Shaping an antibody against a cyclophilin-like protein

The target is a cyclophilin-like domain-containing protein from the bacterial family Erysipelotrichaceae. Its sequence, possibly a single domain of the protein, is: MLLCGCAGTQNEMAEKGKEMKKEMELCINGEQSMVRWEENETVSGLMDMLDEEGPIDISMHLYGGFEQVGDLGRDLISSDKRITTSPGDIVLYQGNQIVVFFGSNTWEYTRLGTITDGSQQKLEADDVTISLKKRD

The binder is an antibody Fv, with heavy-chain and light-chain variable domains that start as: VH: QVQLVQSGAEVKKPGASVKVSCKAFGYTFTDYNIHWVRQAPGQGLEWVGWIMASSGYTKYAQKFQGRVTMTRDTSISTAYMELSRLRSDDTAVYYCARSSPEPFQRGMDVWGQGTMVTVSS VL: DIQMTQSPSSVSASVGDRVTIACRASQDIYDQLNWYQQRPGKAPQLLIYAADNLHSGVPSRFSGSGSGTDFTLTINSLQPEDFATYYCQQFYGSAWTFGGGTKLEIK

A model of the two together, with the target as the first chain:
């Protein structure tokens, strides 16, 4: 009467068909933001850094009236190219600076991800700290 | 070669609206932001707001909120500022200016010639 | 908005003099301050960006200094063409603001 084996087989096939790495979590002043992360070598390098060092906090400051800029504290492999950013975009500048936009710029950056829940509005403030970690 | 060319002088009555244009030459319009700055006769510079030419995102000085609208048409490399419900103290020269896209070089490095807007009854 | 206070509002000086103009921000703006020159009847022109960087084509007698809240524009060996009004302007906030200006008159 219990044919749970058939149901278990379906679940095992579904799990085997999906191999997903844990996503990074971004917090702005301690509040989680929803981010769509890029799948590129630079994001992979950032995830490796978080594996080695654990969660990191980055002190940010406003720059130019449309972005927050913070020093990552180390260089990552990057592939800067000319792009136009939009509010919510997260980029790496010159391999060592994290830039999160609440406005727009056109310059040479490496894309990391995009905030998808509108929380980039919190970036129009002084004394912003962002936090990066991997979720289990 | 790089320049911003503005529309001509305007005379308006109180309560009317004015729309000033600013056409860019000699550079990629969508790579820069456009600011609007005004100067009443004998007075200093006053920032009105800016528009990001690439995205159309705007920010206005608080005193102009609700009366100013900034737009752009990327197909003709032109920015616009519209100011409504004009008063006599809106009489000023209105400048457009671009800001550099290069990190750490965020100055208004190219200015239009200015557009005189006179508001009188 | 971040308020920018310039002093003095005007100054008279002779050709060859050294002139300094002060600008104070209402809060810490790091180095995110520009200086502009406006000659009578002309549009403003960028002189100094990010506190102490000379814009292309600006004579070396102009220099900027300061950070945080207190900034200075210096003109060494004043020339007749330096008769103008000078404005500071912060770009730290999303709403950019100018100082009230300093009018430089040549004796």
């Amino acid at each position: 009467m219990l044919l749970c084996g058939c149901a278990g087989t379906q679940n095992e096939m579904a799990e085997k068909g999906k191999e997903m790495k844990k996503e990074m979590e971004l917090c702005i002043n301690g509040e989680q933001s929803m981010v769509r992360w890029e799948e590129n070598e630079t994001v992979s390098g950032l995830m490796d850094m978080l594996d080695e060092e654990g969660p990191i906090d980055i002190s940010m400051h406003l720059y130019g009236g449309f972005e927050q800029v913070g020093d990552l504290g180390r260089d990552l492999i990057s592939s800067d190219k000319r792009i136009t950013t939009s509010p919510g975009d997260i980029v790496l500048y010159q391999g060592n600076q994290i830039v999160v936009f609440f406005g727009s710029n056109t310059w040479e950056y490496t894309r990391l991800g995009t905030i998808t829940d509108g929380s980039q509005q919190k970036l129009e403030a002084d004394d912003v700290t962002i936090s990066l970690k991997k979720r289990d | 070669q790089v320049q911003l060319v503005q529309s001509g002088a305007e005379v308006k009555k109180p309560g009317a609206s004015v729309k000033v244009s600013c056409k860019a030459f000699g550079y990629t319009f969508t790579d820069y932001n456009i600011h609007w700055v005004r100067q009443a006769p004998g007075q200093g510079l006053e920032w009105v707001g800016w528009i990001m030419a690439s995205s159309g995102y705007t920010k206005y000085a608080q005193k102009f909120q609700g009366r100013v609208t900034m737009t752009r048409d990327t197909s003709i490399s032109t920015a616009y500022m519209e100011l409504s419900r004009l008063r006599s103290d809106d009489t000023a020269v209105y400048y457009c200016a671009r800001s550099s896209p290069e990190p750490f070089q965020r100055g208004m490095d190219v200015w239009g010639q200015g557009t005189m807007v006179t508001v009188s009854s | 908005d971040i308020q920018m206070t310039q002093s003095p509002s005007s100054v008279s000086a002779s050709v060859g003099d050294r002139v300094t103009i002060a600008c104070r921000a209402s809060q810490d703006i790091y180095d995110q301050l520009n200086w502009y020159q406006q000659r009578p009847g002309k549009a403003p022109q960028l002189l100094i960006y990010a506190a102490d960087n000379l814009h292309s084509g600006v004579p070396s007698r102009f220099s900027g200094s300061g950070s945080g809240t207190d900034f200075t524009l210096t003109i060494n060996s004043l020339q007749p063409e330096d008769f103008a009004t000078y404005y500071c302007q912060q770009f730290y906030g999303s709403a950019w603001t100018f100082g009230g200006g300093t009018k430089l008159e040549i004796k």

The site on the target takes in a strand and loop from His61 to Glu67, a stretch from Phe102 to Trp107, and neighbours including Arg82, Thr84, Tyr93, Glu124 and Asp126. Numbering runs sequentially along each chain, not by an antibody scheme. All structures and outcomes here are computed, not measured. Each variant makes one replacement in the incumbent, the best design so far.

Heavy-chain Met52, in CDR-H2, rests against the target's Phe66 and Ser104. Would M52N be expected to raise or lower binding? Raise it, and by a lot, so this becomes the incumbent. Asn52 leaves Phe66, stays against Ser104 and hydrogen-bonds to target Thr106, while heavy-chain Ser54 gains a hydrogen bond to target Thr84. A short polar side chain probably suits this hydroxyl-rich patch better than a long greasy one.

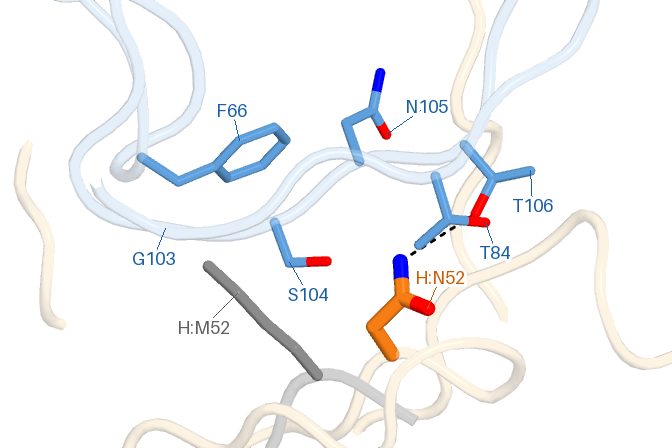
Heavy-chain M52N near target Phe66, Thr84, Ser104 and Thr106, with the old side chain gray, the new one orange and target residues blue. Only one of the repeated predictions is pictured each time, with dashes for its possible hydrogen bonds; the text counts only contacts that most of the models share.

Light-chain Gln32 lies against target Tyr63 and hydrogen-bonds to the backbone of Leu62 and Gly64 on either side. Is the Q32F variant a poorer binder than the incumbent? Yes, it is predicted to be poorer. Phenylalanine keeps the Tyr63 contact but cannot make those hydrogen bonds, which likely explains the drop. A backbone bond between light-chain Phe91 and target Gly65 goes too.

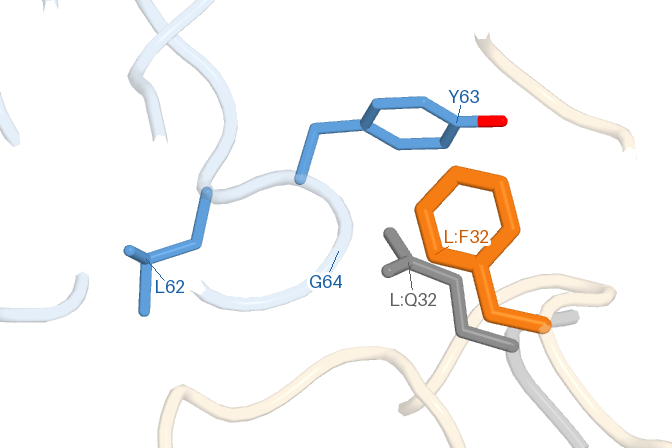
Light-chain Q32F beside target Leu62, Tyr63 and Gly64.

Heavy-chain Asn52 touches target Ser104 and bonds to Thr106. With N52Q, would the antibody hold on more firmly? No, less firmly, by the prediction. Gln52 bonds to the backbone of Ser104, but heavy-chain Ser54 loses its bond to target Thr84. The amide group is the same, so the extra length seems to be the trouble.

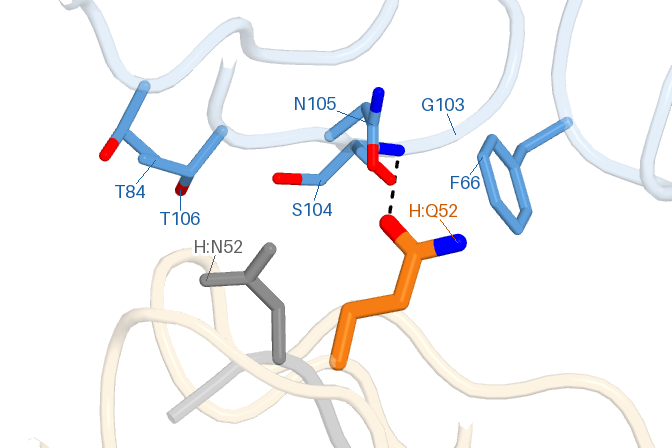
Heavy-chain N52Q with target Thr84, Ser104 and Thr106.

What's the verdict on heavy-chain N52S, which shortens that same asparagine beside target Ser104 and Thr106? Indifferent: no real change in predicted binding, so Asn52 stays. Serine hydrogen-bonds to Ser104 instead of Thr106, and heavy-chain Trp50 also comes against Ser104. Another small polar residue can apparently do the job.

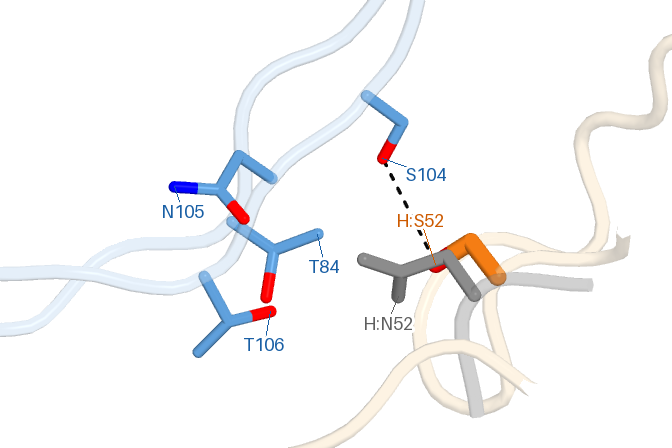
Heavy-chain N52S among target Thr84, Ser104, Asn105 and Thr106.

Light-chain Ser94 only grazes the target's Gly65, Phe102 and Glu124. Should we expect S94T to raise or lower binding? Neither, most likely, and it is not kept. Threonine settles against Phe102, and heavy-chain Phe104 meets target Tyr93, but the added contact brings no evident benefit.

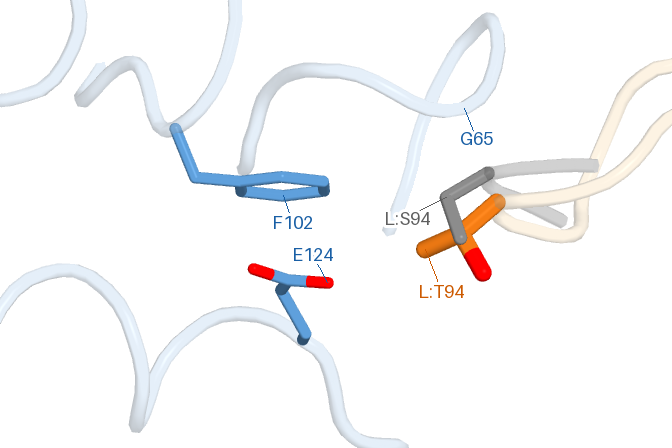
Light-chain S94T near target Gly65, Phe102 and Glu124.

Heavy-chain Asp31, in CDR-H1, forms a salt bridge with target Arg82. Is the D31E variant a poorer binder? No, it is modelled as equivalent, and the incumbent stands. Glutamate keeps the bridge and lies along Arg82, with some extra packing appearing in CDR-H3. The charge probably matters more than the length of its tether.

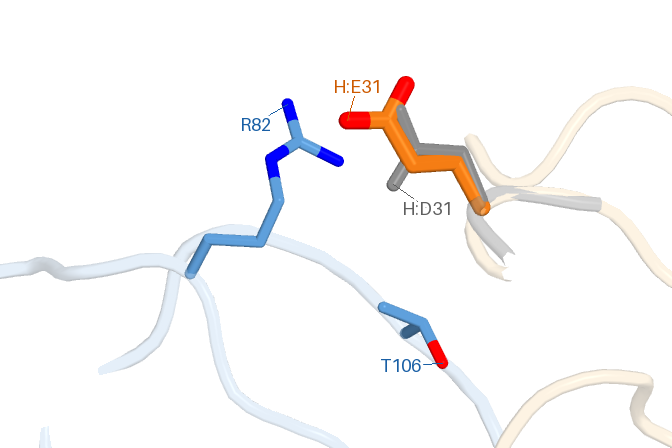
Heavy-chain D31E with target Arg82 and Thr106.

Heavy-chain Phe104, in CDR-H3, leans on target Tyr63 and hydrogen-bonds to it through its own backbone. Would F104M give a firmer hold? No, the predicted hold is about as firm as before, and the replacement is set aside. Methionine preserves both the packing and the backbone bond, suggesting that an aromatic ring is not required here.

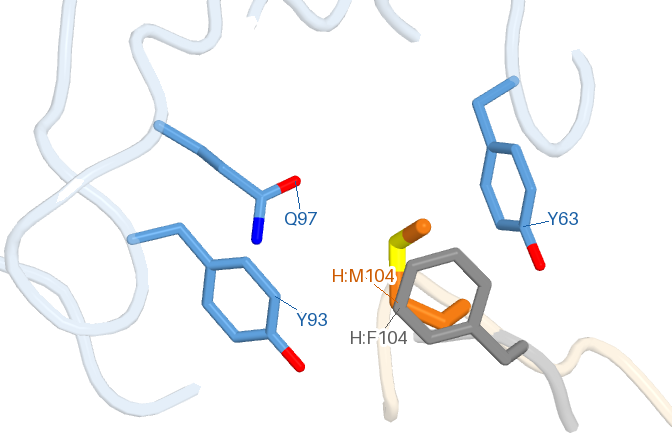
Heavy-chain F104M near target Tyr63, Tyr93 and Gln97.

Next door, heavy-chain Pro103 sits against the target's Tyr93 and Trp107. What's the verdict on P103W? Computed binding is essentially unchanged, so proline remains. Tryptophan keeps Tyr93 and reaches target Tyr63 and Val69, but gives up Trp107. This looks like an even exchange of one hydrophobic surface for another.

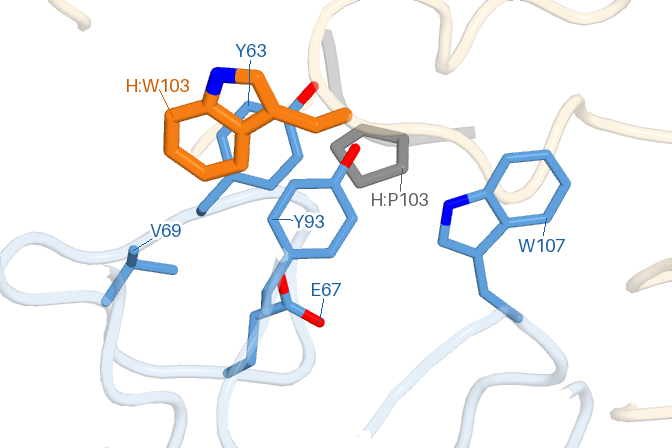
Heavy-chain P103W among target Tyr63, Val69, Tyr93 and Trp107.

Back in CDR-H2, heavy-chain Asn52 still contacts target Ser104 and Thr106. Would N52L be expected to raise or lower binding? Lower it, most likely. Leucine touches target Ser104 and Asn105, while heavy-chain Ser54 leaves target Thr84 and bonds to Thr106 instead. Leucine is roughly asparagine's shape, so the loss points to a need for polarity as well as modest size.

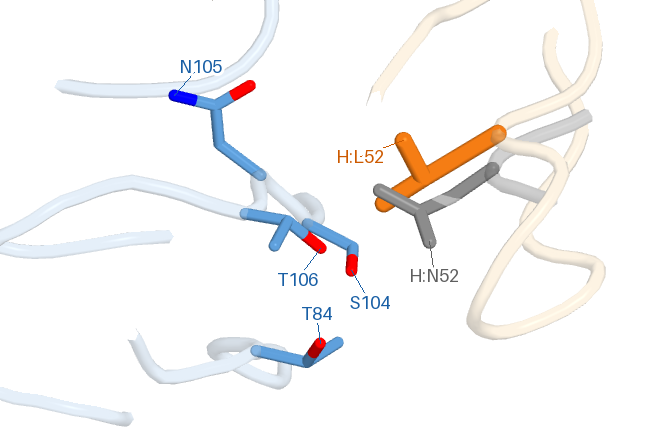
Heavy-chain N52L with target Thr84, Ser104, Asn105 and Thr106.

Light-chain Gln32 bonds to the target backbone at Leu62 and Gly64 while touching Tyr63. Is the Q32L variant a poorer binder? Yes, according to the prediction. Like phenylalanine, leucine keeps only the Tyr63 contact, and the bond from light-chain Phe91 to target Gly65 again disappears. With aromatic and aliphatic replacements faring alike, glutamine's amide is probably what counts.

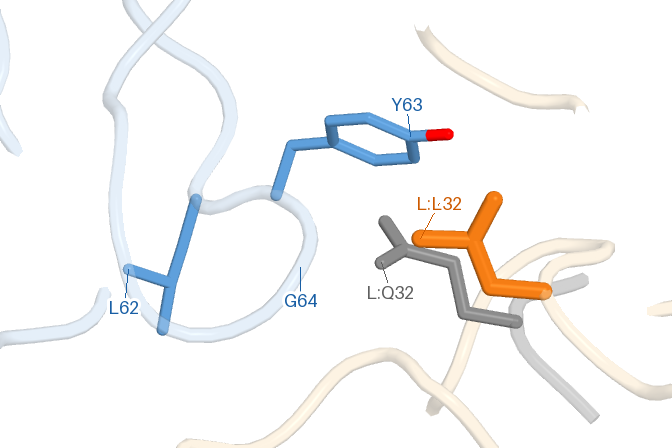
Light-chain Q32L beside target Leu62, Tyr63 and Gly64.

Heavy-chain Phe104 meets target Tyr63 through both packing and a backbone bond. With F104G, which removes the side chain, would the antibody hold on more firmly? Yes, it is predicted to, and this variant becomes the incumbent. The backbone bond survives without the packing, and heavy-chain Trp50 gains contact with target Ser104. The contacts do not fully explain the gain. Glycine may let the loop settle in a way that neither phenylalanine nor methionine allows.

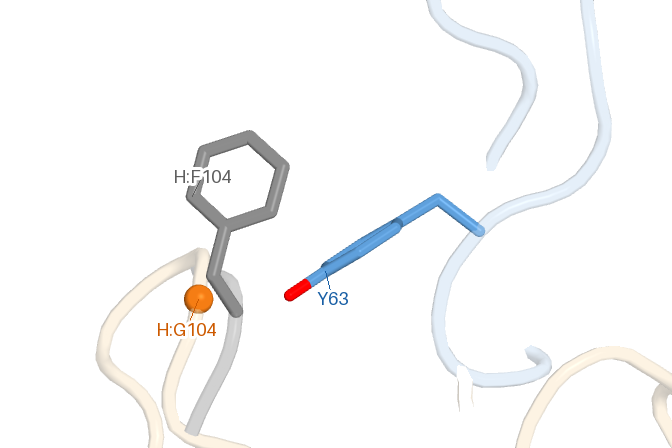
Heavy-chain F104G beside target Tyr63.

In the same loop, heavy-chain Glu102 rests on target Trp107. What's the verdict on E102P? Strongly unfavorable: much weaker predicted binding. Pro102 lies against target Tyr63 and Phe66 instead, and takes over the backbone bond to target Asn105 from heavy-chain Pro101. Target Ser104 loses its contact with heavy-chain Trp50 and a hydrogen bond from heavy-chain Asn52. A run of three prolines probably reshapes the loop enough to disturb its neighbours.

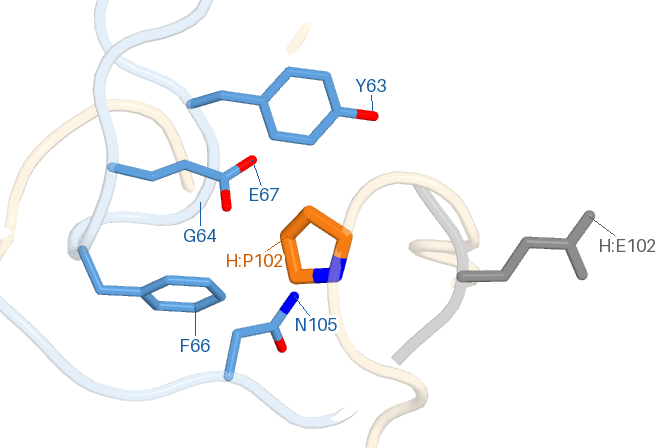
Heavy-chain E102P near target Tyr63, Phe66 and Asn105, with the old binder overlaid on the new pose.

In the incumbent carrying Gly104, heavy-chain Asn52 hydrogen-bonds to target Ser104 and Thr106. Would N52S raise or lower binding in this setting? Neither, the prediction says, and asparagine stays. Serine hardly reaches Ser104, while light-chain Phe91 gains contact with target Gly64. Being small and polar may matter more here than any particular hydrogen bond.

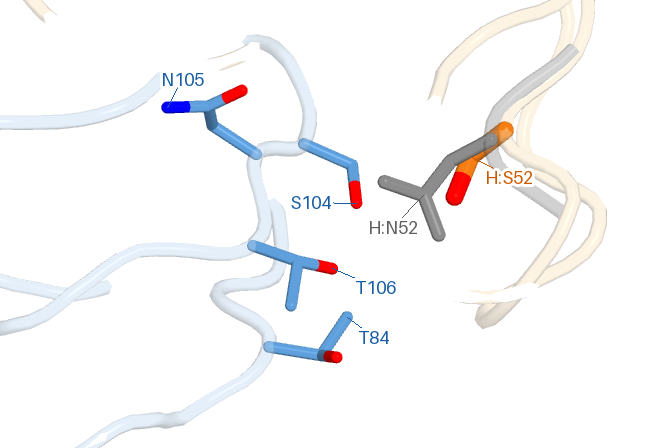
Heavy-chain N52S near target Thr84, Ser104, Asn105 and Thr106.

Heavy-chain Ser99, at the start of CDR-H3, has no consistent contact with the target. Is the S99F variant a poorer binder? No, it is predicted to be a better one, and it takes over as incumbent. The new ring meets target Phe66, and heavy-chain Asn33 gains a bond to the backbone of target Ser104. Light-chain Phe91 also touches target Gly64. Heavy-chain Tyr57 and light-chain Trp96 lose bonds to the target backbone, but the aromatic packing plausibly helps outweigh that cost.

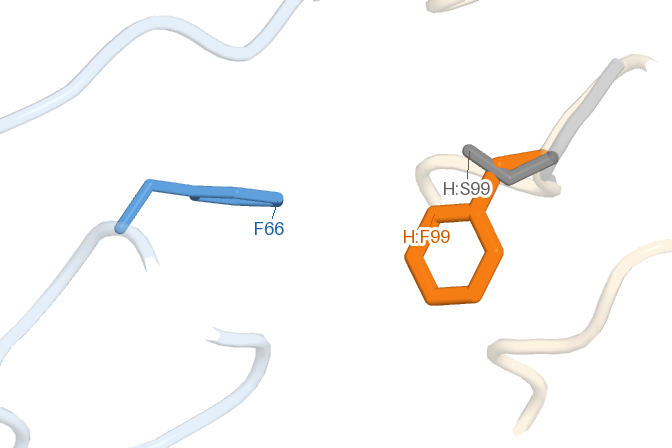
Heavy-chain S99F beside target Phe66.

Light-chain Gln27 hydrogen-bonds to target Asp126. Would Q27R tighten the grip? No, the modelled grip is about the same, so glutamine stays. Arginine makes a salt bridge with Asp126, but light-chain Ser94 loses a hydrogen bond to target Glu124. The changes may cancel, or the bridge may simply add little.

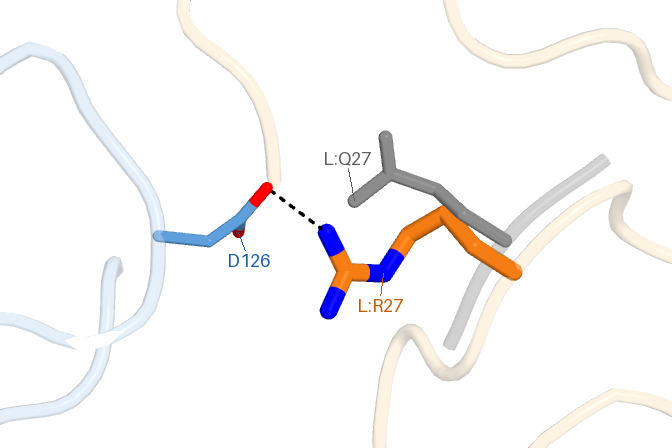
Light-chain Q27R beside target Asp126.

With Phe99 and Gly104 in place, heavy-chain Asn52 still bonds to target Ser104 and Thr106. What's the verdict on N52L now? Unfavorable: predicted binding is far weaker. Leucine only brushes the target's Thr84, Thr85, Ser104 and Thr106. Heavy-chain Asn33 loses its bond to Ser104, and heavy-chain Trp50 comes away from target Gly103 and Ser104. A nonpolar side chain here seems to unsettle the surrounding contacts as well as its own.

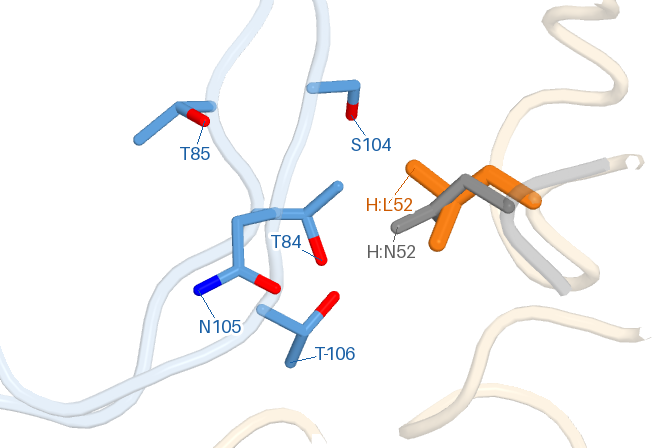
Heavy-chain N52L among target Thr84, Thr85, Ser104 and Thr106.

The best design overall carries heavy-chain M52N + S99F + F104G with an unchanged light chain, and is predicted to bind far better than the starting antibody. Its sequence is: VH: QVQLVQSGAEVKKPGASVKVSCKAFGYTFTDYNIHWVRQAPGQGLEWVGWINASSGYTKYAQKFQGRVTMTRDTSISTAYMELSRLRSDDTAVYYCARFSPEPGQRGMDVWGQGTMVTVSS VL: DIQMTQSPSSVSASVGDRVTIACRASQDIYDQLNWYQQRPGKAPQLLIYAADNLHSGVPSRFSGSGSGTDFTLTINSLQPEDFATYYCQQFYGSAWTFGGGTKLEIK

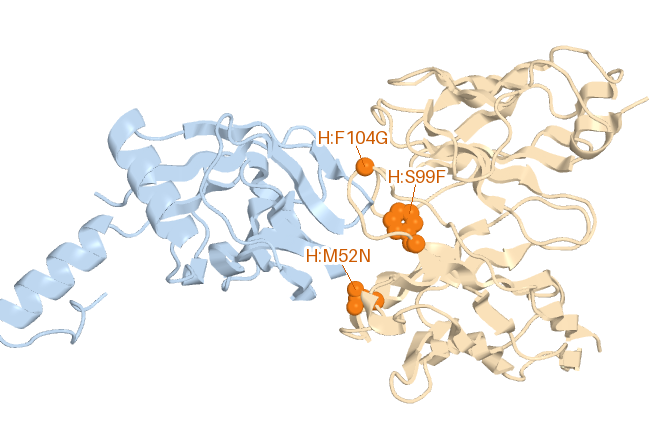
The whole final complex, with the target pale blue, the binder pale orange and the side chains that differ from the start as orange spheres.

So what does this target want? The predictions favor a small polar residue, asparagine or serine, at heavy-chain position 52, facing target Ser104 and Thr106. In CDR-H3 they favor phenylalanine at heavy-chain 99, against target Phe66, and glycine at heavy-chain 104, where the backbone bonds to target Tyr63. At light-chain 32 they favor glutamine, whose amide reaches the target backbone at Leu62 and Gly64.

Around these positions, the modelled interface retains packing from heavy-chain Pro101, Glu102 and Pro103 onto target Trp107, and salt bridges from heavy-chain Asp31, Lys59 and Arg106 to target Arg82, Glu124 and Glu67, respectively. The larger side chains tried at heavy-chain 31 and 103 and light-chain 27 and 94 bring no predicted advantage. The choices the predictions argue against are long or greasy residues at heavy-chain 52, hydrophobic residues at light-chain 32, and proline at heavy-chain 102.